The target is a GFA family protein from the bacterium *Noviherbaspirillum*; the chain shown may be one domain of it. The binder is a minibinder of 63 residues.

Target sequence: MSLFTYRGGCGCGAISVEAALCNDASRYRPRACDCSFCTRHGAAYLSDAEGRLVIRAEGHDSLRRYRQGSGNAECLFCGRCGVLASMVCRIDGRLRGTLNSRTLDEMAAFGDPARVSPKMLSVEEKMERWRQMWFGNVIIDAD

Starting design: NFTRKLTRRQAAEVLVELTRIADKDLGSPALVKALEYVHRQAIRLKTENVRENSARYLAAARQ

The predicted pose of the binder on its target:
């Protein structure tokens, strides 16, 4: 059974991404988080718990990491052009992640982003949603 | 082939290709051997992400 693969990257090419999804793009609506951090980046997140997310960085220092205040998730940026590519979180010993759909070459094939307000959830509620929704197979090639 | 030492980047790239193969044919003896190889490389290279992912695919392939 084949996955539907979509590719993209940052603005300068130093970071590339690949999302392998169980359905074609039209079945997904990216989640536009309304918190101030995410709106400043214009981010809309895409995930599939049964899919795979691959993030590749060309150089050793091309991938920058930033952990927000509560320490829930780690943001992954291109260290050269600043594009937010992904957020990852280790949950129950397993790395899970969500992709900023703005990095995808075929973003227009996806459904219109839908506003979400995760800030209204407790930390426990957020992590439970991520356990269920975020990619369960995340590979980071940054060396 | 399975005795060659990989770099960290090569191990990650091989893992990604093996996951694509696993999407189509999980459990083949050839896939299991290749995953075991990458897993050993990941341990030697101390690449946590590759080690964890290869271990998970091995568990799935071996049932």

Structures and outcomes alike are computed here: none of these binders has been made or tested, and every effect on binding is a prediction.

The starting design lays helix 1 and helix 3 against target strands that include R52 to A57 and N137 to D141. On helix 1, the binder's R9 forms a salt bridge with the target's D141 and hydrogen bonds to the backbone of A57 and E58. L15 and V16 pack on I139, T19 hydrogen-bonds to R52, R20 pairs with E18, and D23 pairs with R52. On helix 3, N49 and N53 hydrogen-bond to the target's backbone around V138, E52 pairs with R90, and the binder's R56 lies along R94 and hydrogen-bonds to N137. The site is rich in arginine, with a greasy patch around V54 and I139.

Each candidate below changes the current lead, which at first is this starting design.

## Candidate 1: N to Y at position 53

The mutation is N to Y at position 53, on helix 3. The asparagine's side chain hydrogen-bonds to the backbone of the target's V138. Tyrosine is much larger and brings an aromatic ring.

The N to Y mutant at position 53 should, by prediction, bind the target less avidly than the current lead, which stays as it was. The new side chain cannot be placed with confidence, so its contacts are unknown. Its bulk may simply be hard to fit here.

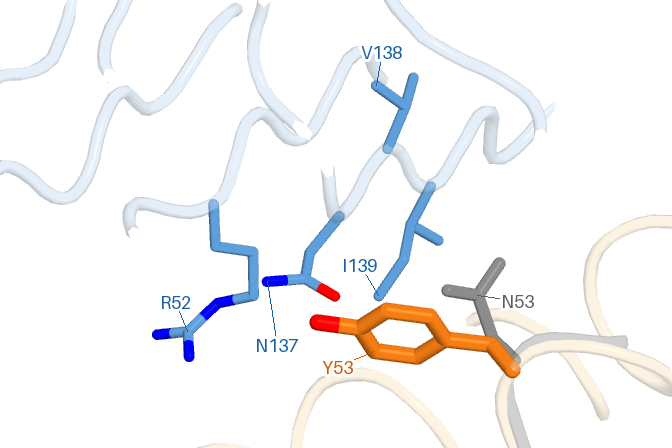
Close-up of N to Y at position 53, with the old side chain in gray, the new one in orange and the target's R52, N137, V138 and I139 in blue. Only one of the repeated predictions is pictured each time, with dashes for its possible hydrogen bonds; the text counts only contacts that most of the models share.

## Candidate 2: R to A at 9, L to F at 15, T to S at 19, Y to W at 57

Four mutations arrive together. On helix 1, R9 holds D141 and the backbone of A57 and E58, L15 packs on I139, and T19 hydrogen-bonds to R52. On helix 3, Y57 only grazes R52 and N137.

This four-mutation variant is predicted to bind less strongly, and the lead is unchanged. None of the new side chains has a dependable position. Alanine at 9 cannot form the salt bridge that arginine made, which may contribute, but the mutations cannot be separated.

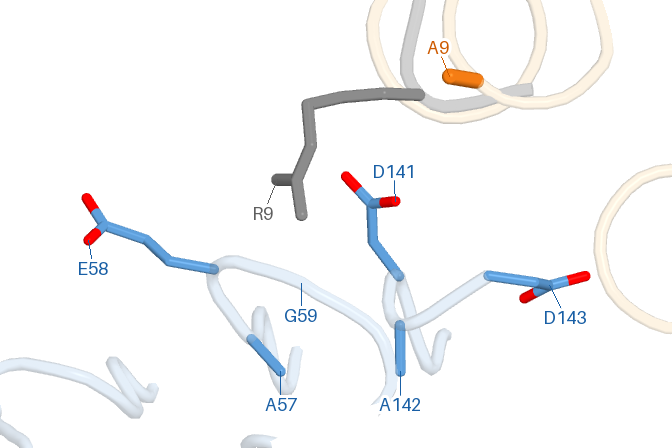
Close-up of R to A at position 9, with the target's A57, E58, G59, D141, A142 and D143.

## Candidate 3: R to K at position 9

Here R9 alone changes, to lysine. The arginine pairs with D141 and hydrogen-bonds to the backbone of A57 and E58; lysine is also positively charged.

For binding to the target, R to K at position 9 is predicted to be inconsequential, and the lead stays. K9 keeps the salt bridge with D141 and hydrogen-bonds to the backbone of A57 and D141, though no longer to that of E58. Elsewhere, N49 loses its packing on I139. The retained positive charge probably explains why so little changes.

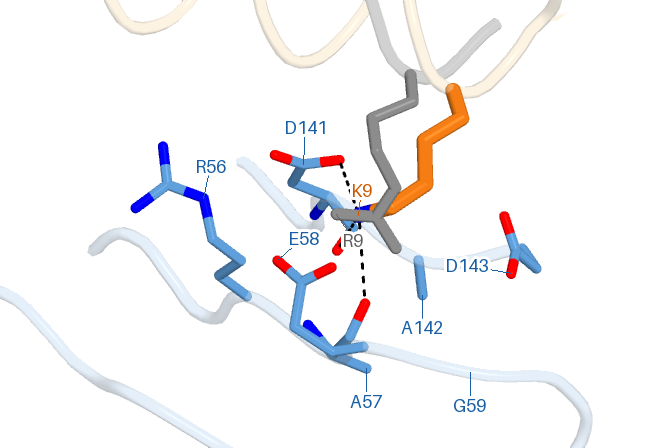
Close-up of R to K at position 9, with the target's R56, A57, E58, G59, D141, A142 and D143.

## Candidate 4: K to E at position 24

Position 24 lies near the end of helix 1, where the lysine makes no steady contact with the target. Glutamate reverses its charge.

The binder is changed by K to E at position 24. What follows for binding is, by prediction, no net effect, so the lead remains. E24 merely brushes the target's S2, too little contact for the charge to matter much.

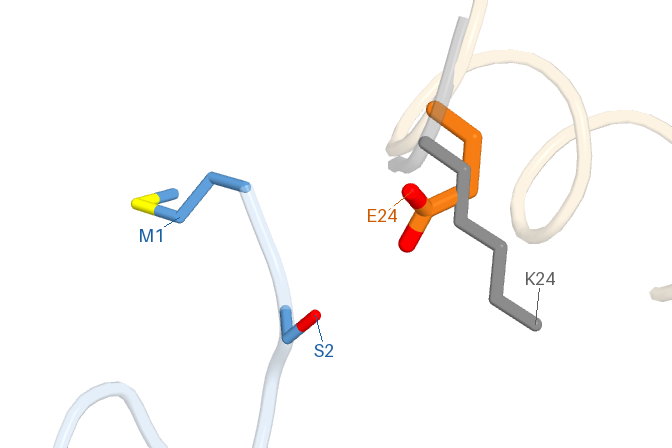
Close-up of K to E at position 24, with the target's M1 and S2.

## Candidate 5: K to H at position 24

The same lysine, still without a steady partner, now becomes histidine, which carries a ring and usually less positive charge.

With histidine in place at position 24, predicted binding stays level, and the lead is kept. H24 finds no steady contact either, while N49 again loses its packing on I139. A side chain that engages nothing probably has little to gain or lose.

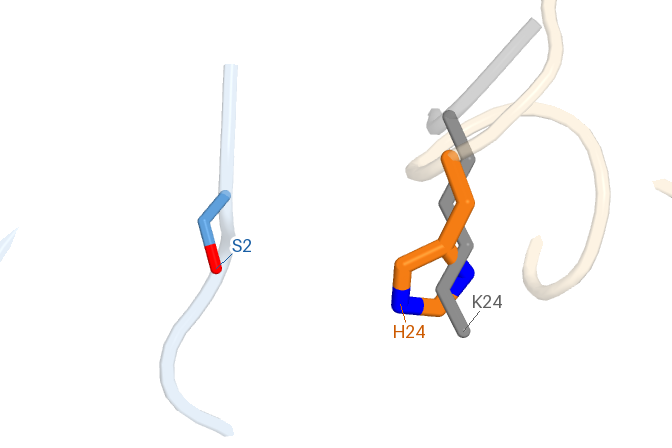
Close-up of K to H at position 24, with the target's S2.

## Candidate 6: V to A at position 32

V32 sits on helix 2, away from the target, and touches none of it steadily. Alanine is smaller and still nonpolar.

V to A at position 32 is predicted to render the binder more potent at binding the target than the current lead, so this mutant becomes the new lead. A32 makes no steady target contact either, and the interface offers no explanation for the gain.

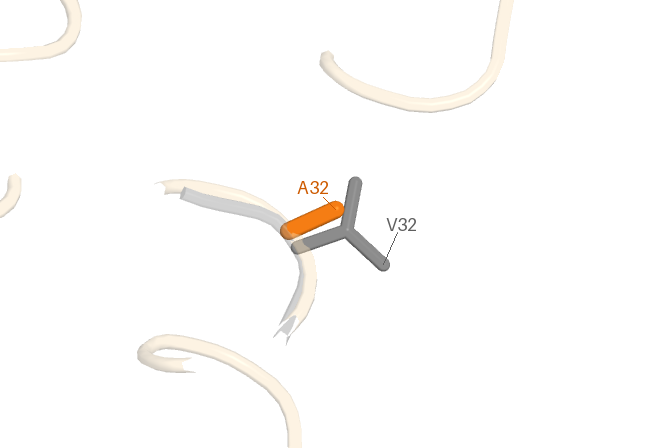
Close-up of V to A at position 32, where no target residue is close enough to be drawn.

## Candidate 7: N to V at position 53

Position 53 returns, now on the lead carrying A32. N53 hydrogen-bonds to the backbone of V138 and packs on I139. Valine gives up the polar group for a compact, greasy one.

The N to V mutant at position 53 should, by prediction, bind the target more avidly than the current lead, and it takes over that role. V53 keeps the packing on I139 without the hydrogen bond, and the binder's Y57 gains a hydrogen bond to R52. A nonpolar side chain probably suits the isoleucine better.

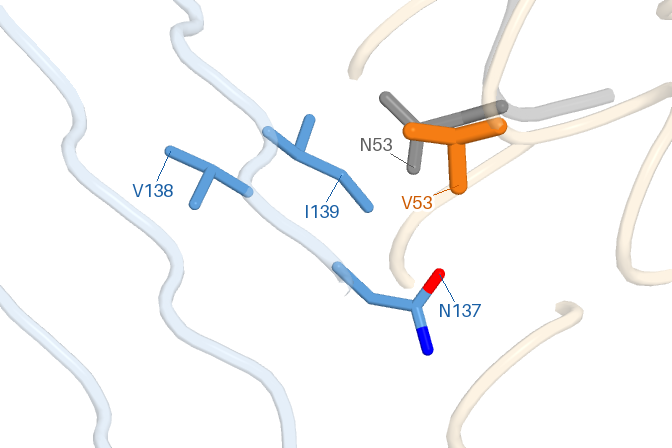
Close-up of N to V at position 53, with the target's N137, V138 and I139.

## Candidate 8: V to A at position 53

The new valine, packed on I139, is trimmed to alanine: still nonpolar, but smaller.

The V to A variant at position 53 is predicted to bind far less strongly, so V53 stays in the lead. A53 hardly reaches I139. The lost greasy surface is the likely reason.

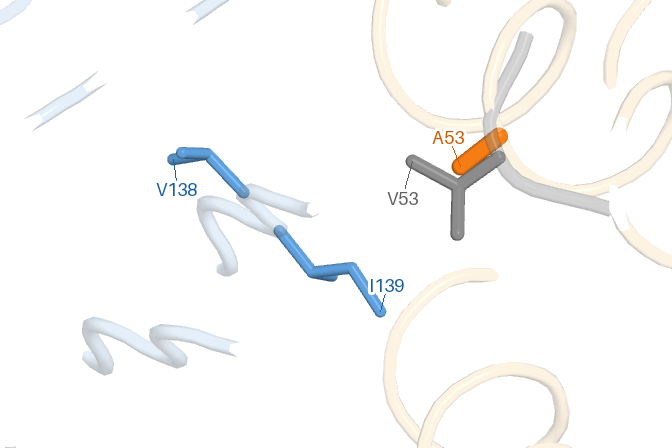
Close-up of V to A at position 53, with the target's V138 and I139.

## Candidate 9: E to D at position 52

E52, on helix 3, forms a salt bridge with the target's R90. Aspartate carries the same charge on a shorter side chain.

For binding to the target, E to D at position 52 is predicted to be harmful, and the lead keeps its glutamate. D52 still forms the salt bridge with R90, so the contacts alone do not explain the loss. The shorter reach may make the pairing less favorable.

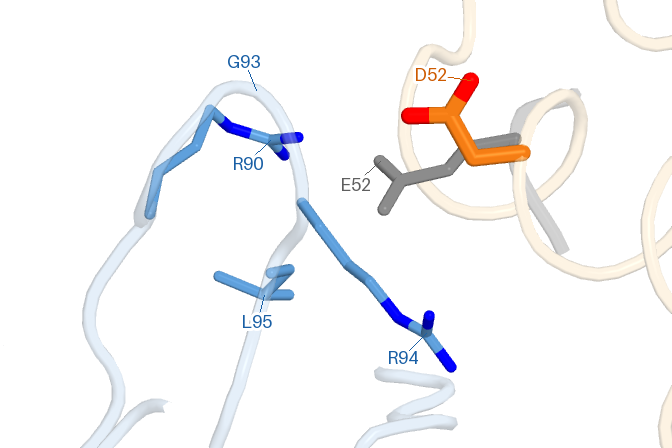
Close-up of E to D at position 52, with the target's R90, G93, R94 and L95.

## Candidate 10: R to Y at position 20

On helix 1, R20 pairs with the target's E18 but also lies near R7, which has the same charge. Tyrosine is uncharged and aromatic, and can still hydrogen-bond.

The binder is changed by R to Y at position 20. What follows for binding is a predicted enhancement, and Y20 enters the lead. It hydrogen-bonds to E18 and packs on it, while the binder's E13 now packs on the target's R56. Removing a positive charge from beside R7 may help.

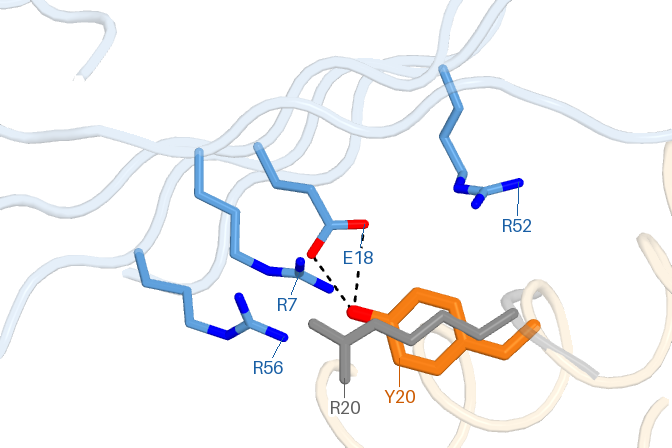
Close-up of R to Y at position 20, with the target's R7, E18, R52 and R56.

## Candidate 11: A to F at position 12

A12, on helix 1, packs only on D141. Phenylalanine is far larger, nonpolar and aromatic.

With phenylalanine in place at position 12, predicted binding rises, and the mutant becomes the lead. F12 packs on V54, R56, I139, I140 and D141. The cost is E13's packing on R56 and a salt bridge between the binder's E48 and R90. Broad cover over the greasy residues probably outweighs those losses.

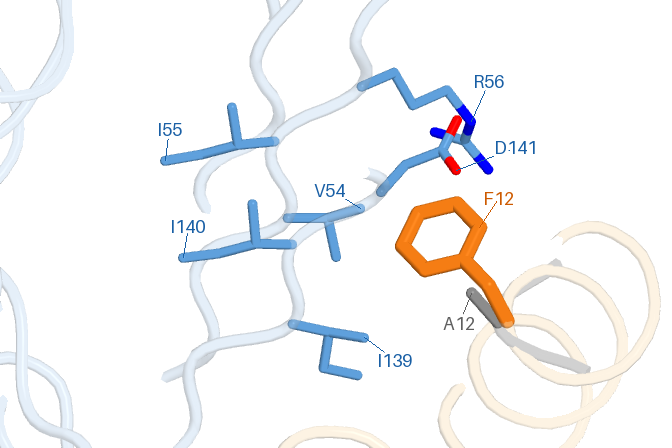
Close-up of A to F at position 12, with the target's V54, I55, R56, I139, I140 and D141.

## Candidate 12: F to W at 12, E to R at 13, Y to L at 57, A to K at 60

Four mutations come together again. F12 covers the greasy patch, E13 forms a salt bridge with the target's R56, Y57 packs on N137, and A60 touches nothing steadily.

This combination is predicted to render the binder less potent at binding the target than the current lead, which is retained. The binder is modelled in a different place: W12 packs on E125, E128, R129, Q132 and M133, while R13 grazes M133 and L57 and K60 graze M120. Arginine at 13 would put like charges together at the original site, which may disfavor it, but no single mutation can be blamed.

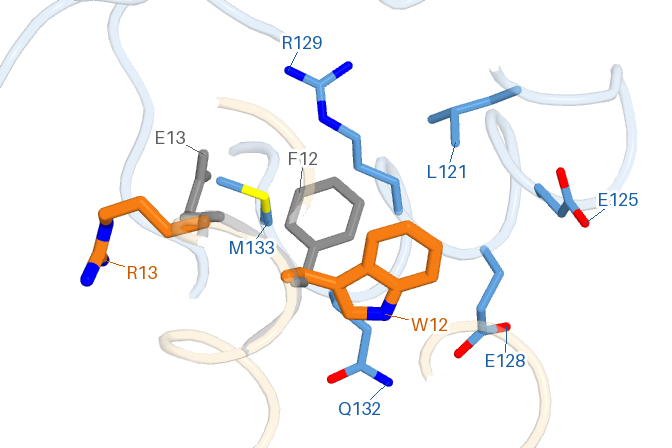
Close-up of F to W at position 12 and E to R at position 13, with the old binder laid onto the new pose and the target's L121, E125, E128, R129, Q132 and M133.

## Candidate 13: K to E at position 24

The charge reversal at position 24 is tried on the newer lead, where K24 still has no steady contact.

The K to E mutant at position 24 should, by prediction, bind the target just as the current lead does, and the lead stays put. E24 also lacks a steady contact, and the neighboring D23 loses its packing on L3. As before, the position seems too loosely engaged for its charge to count.

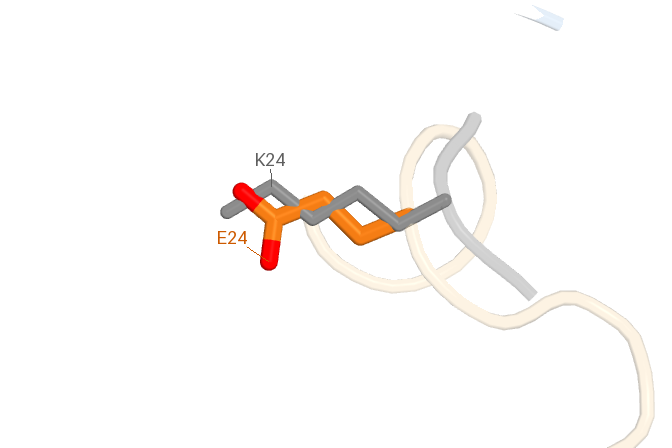
Close-up of K to E at position 24, where no target residue is close enough to be drawn.

## Candidate 14: I to V at position 43

I43 lies on helix 2 and has no steady target contact. Valine is slightly smaller and equally nonpolar.

The I to V variant at position 43 is predicted to bind as strongly, so the lead does not change. V43 touches nothing steadily. R8 gains a hydrogen bond to the backbone of D143 and D23 loses its packing on L3. So mild a change, away from the target, would be expected to matter little.

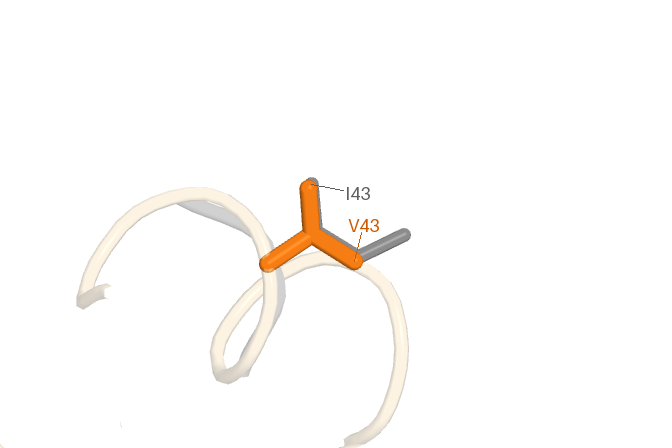
Close-up of I to V at position 43, where no target residue is close enough to be drawn.

## Candidate 15: T to Y at position 19

T19, on helix 1, hydrogen-bonds to the target's R52 and packs on it. Tyrosine keeps a hydroxyl but adds a large ring.

For binding to the target, T to Y at position 19 is predicted to be severely harmful, and the lead keeps its threonine. Y19 packs on R52, V54 and N137, but the hydrogen bond to R52 is gone. The wider contact does not seem to compensate, perhaps because the ring is too bulky here.

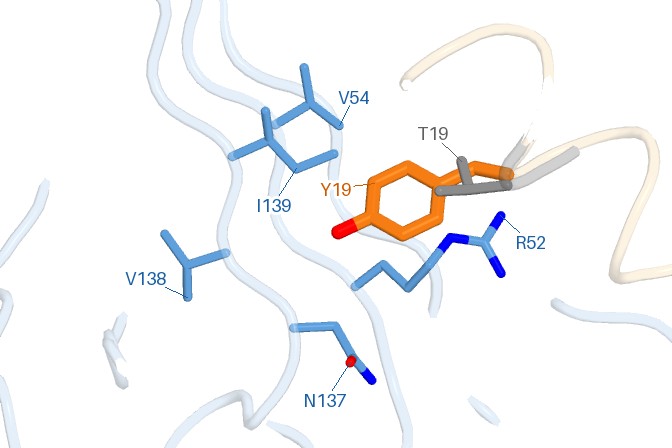
Close-up of T to Y at position 19, with the target's R52, V54, N137, V138 and I139.

## Candidate 16: L to F at 15, Y to R at 20, K to E at 24, T to N at 47

Four mutations are combined. L15 packs on I139, Y20 hydrogen-bonds to E18 and packs on it, and neither K24 nor T47, in a loop, has a steady contact.

The binder is changed by all four at once. What follows for binding is a predicted enhancement, and the set is carried forward. F15 still packs on I139, and R20 regains the salt bridge with E18 despite R7 and R56 nearby. E24 skims M1, N47 touches nothing, V53 also packs on N137, and V16 lets go of I139. The larger aromatic at 15 may help, but the gain cannot be assigned to any one mutation.

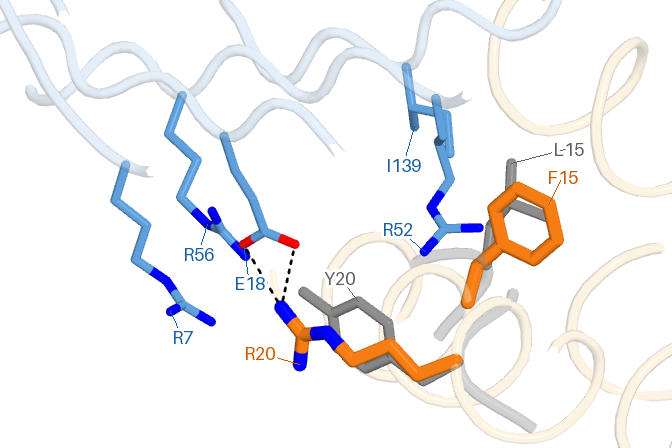
Close-up of Y to R at position 20 and L to F at position 15, with the target's R7, E18, R52, R56 and I139.

## The final design

The last candidate is the overall best, predicted to bind far better than the starting design. It differs from that design by F12, F15, E24, A32, N47 and V53; position 20 is arginine again.

Final design: NFTRKLTRRQAFEVFVELTRIADEDLGSPALAKALEYVHRQAIRLKNENVREVSARYLAAARQ

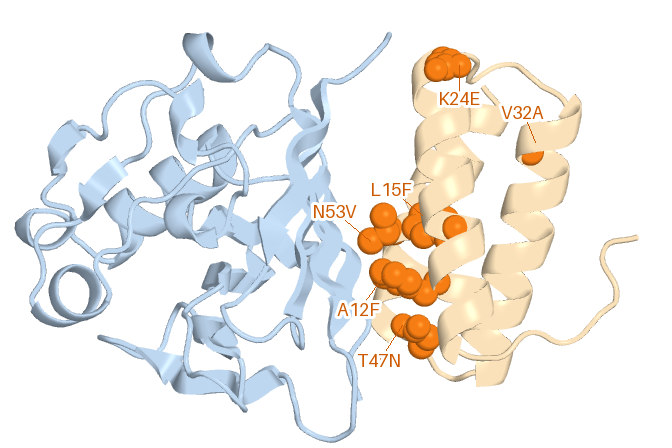
The whole final complex, with the target in pale blue, the binder in pale orange and the side chains that differ from the start as orange spheres.

## What this target wants from a binder

The predictions favor greasy side chains over the patch around V54, I139 and I140. Phenylalanine does well at position 12, and at 53 a mid-sized valine is preferred to asparagine or alanine; tyrosine also fared poorly there, against the original design. Phenylalanine at 15 belongs to both a losing and a winning combination, so its own value is open.

Around that patch, charge should complement the target. A positive residue at 9 suits D141, with lysine and arginine about equal. Glutamate at 52 facing R90 is favored over aspartate. E13 and D23 pair with the target's R56 and R52, and N49 hydrogen-bonds to the backbone of V138 and I140; these look worth keeping, though none was tested alone. Position 20 can reach E18 as tyrosine or arginine, and which is better remains unsettled.

Threonine at 19 is best left alone: tyrosine there is predicted to be very costly. Position 24 tolerates changes but offers little. The predicted gain from alanine at 32 is a reminder that residues away from the target can matter for reasons the contacts do not show.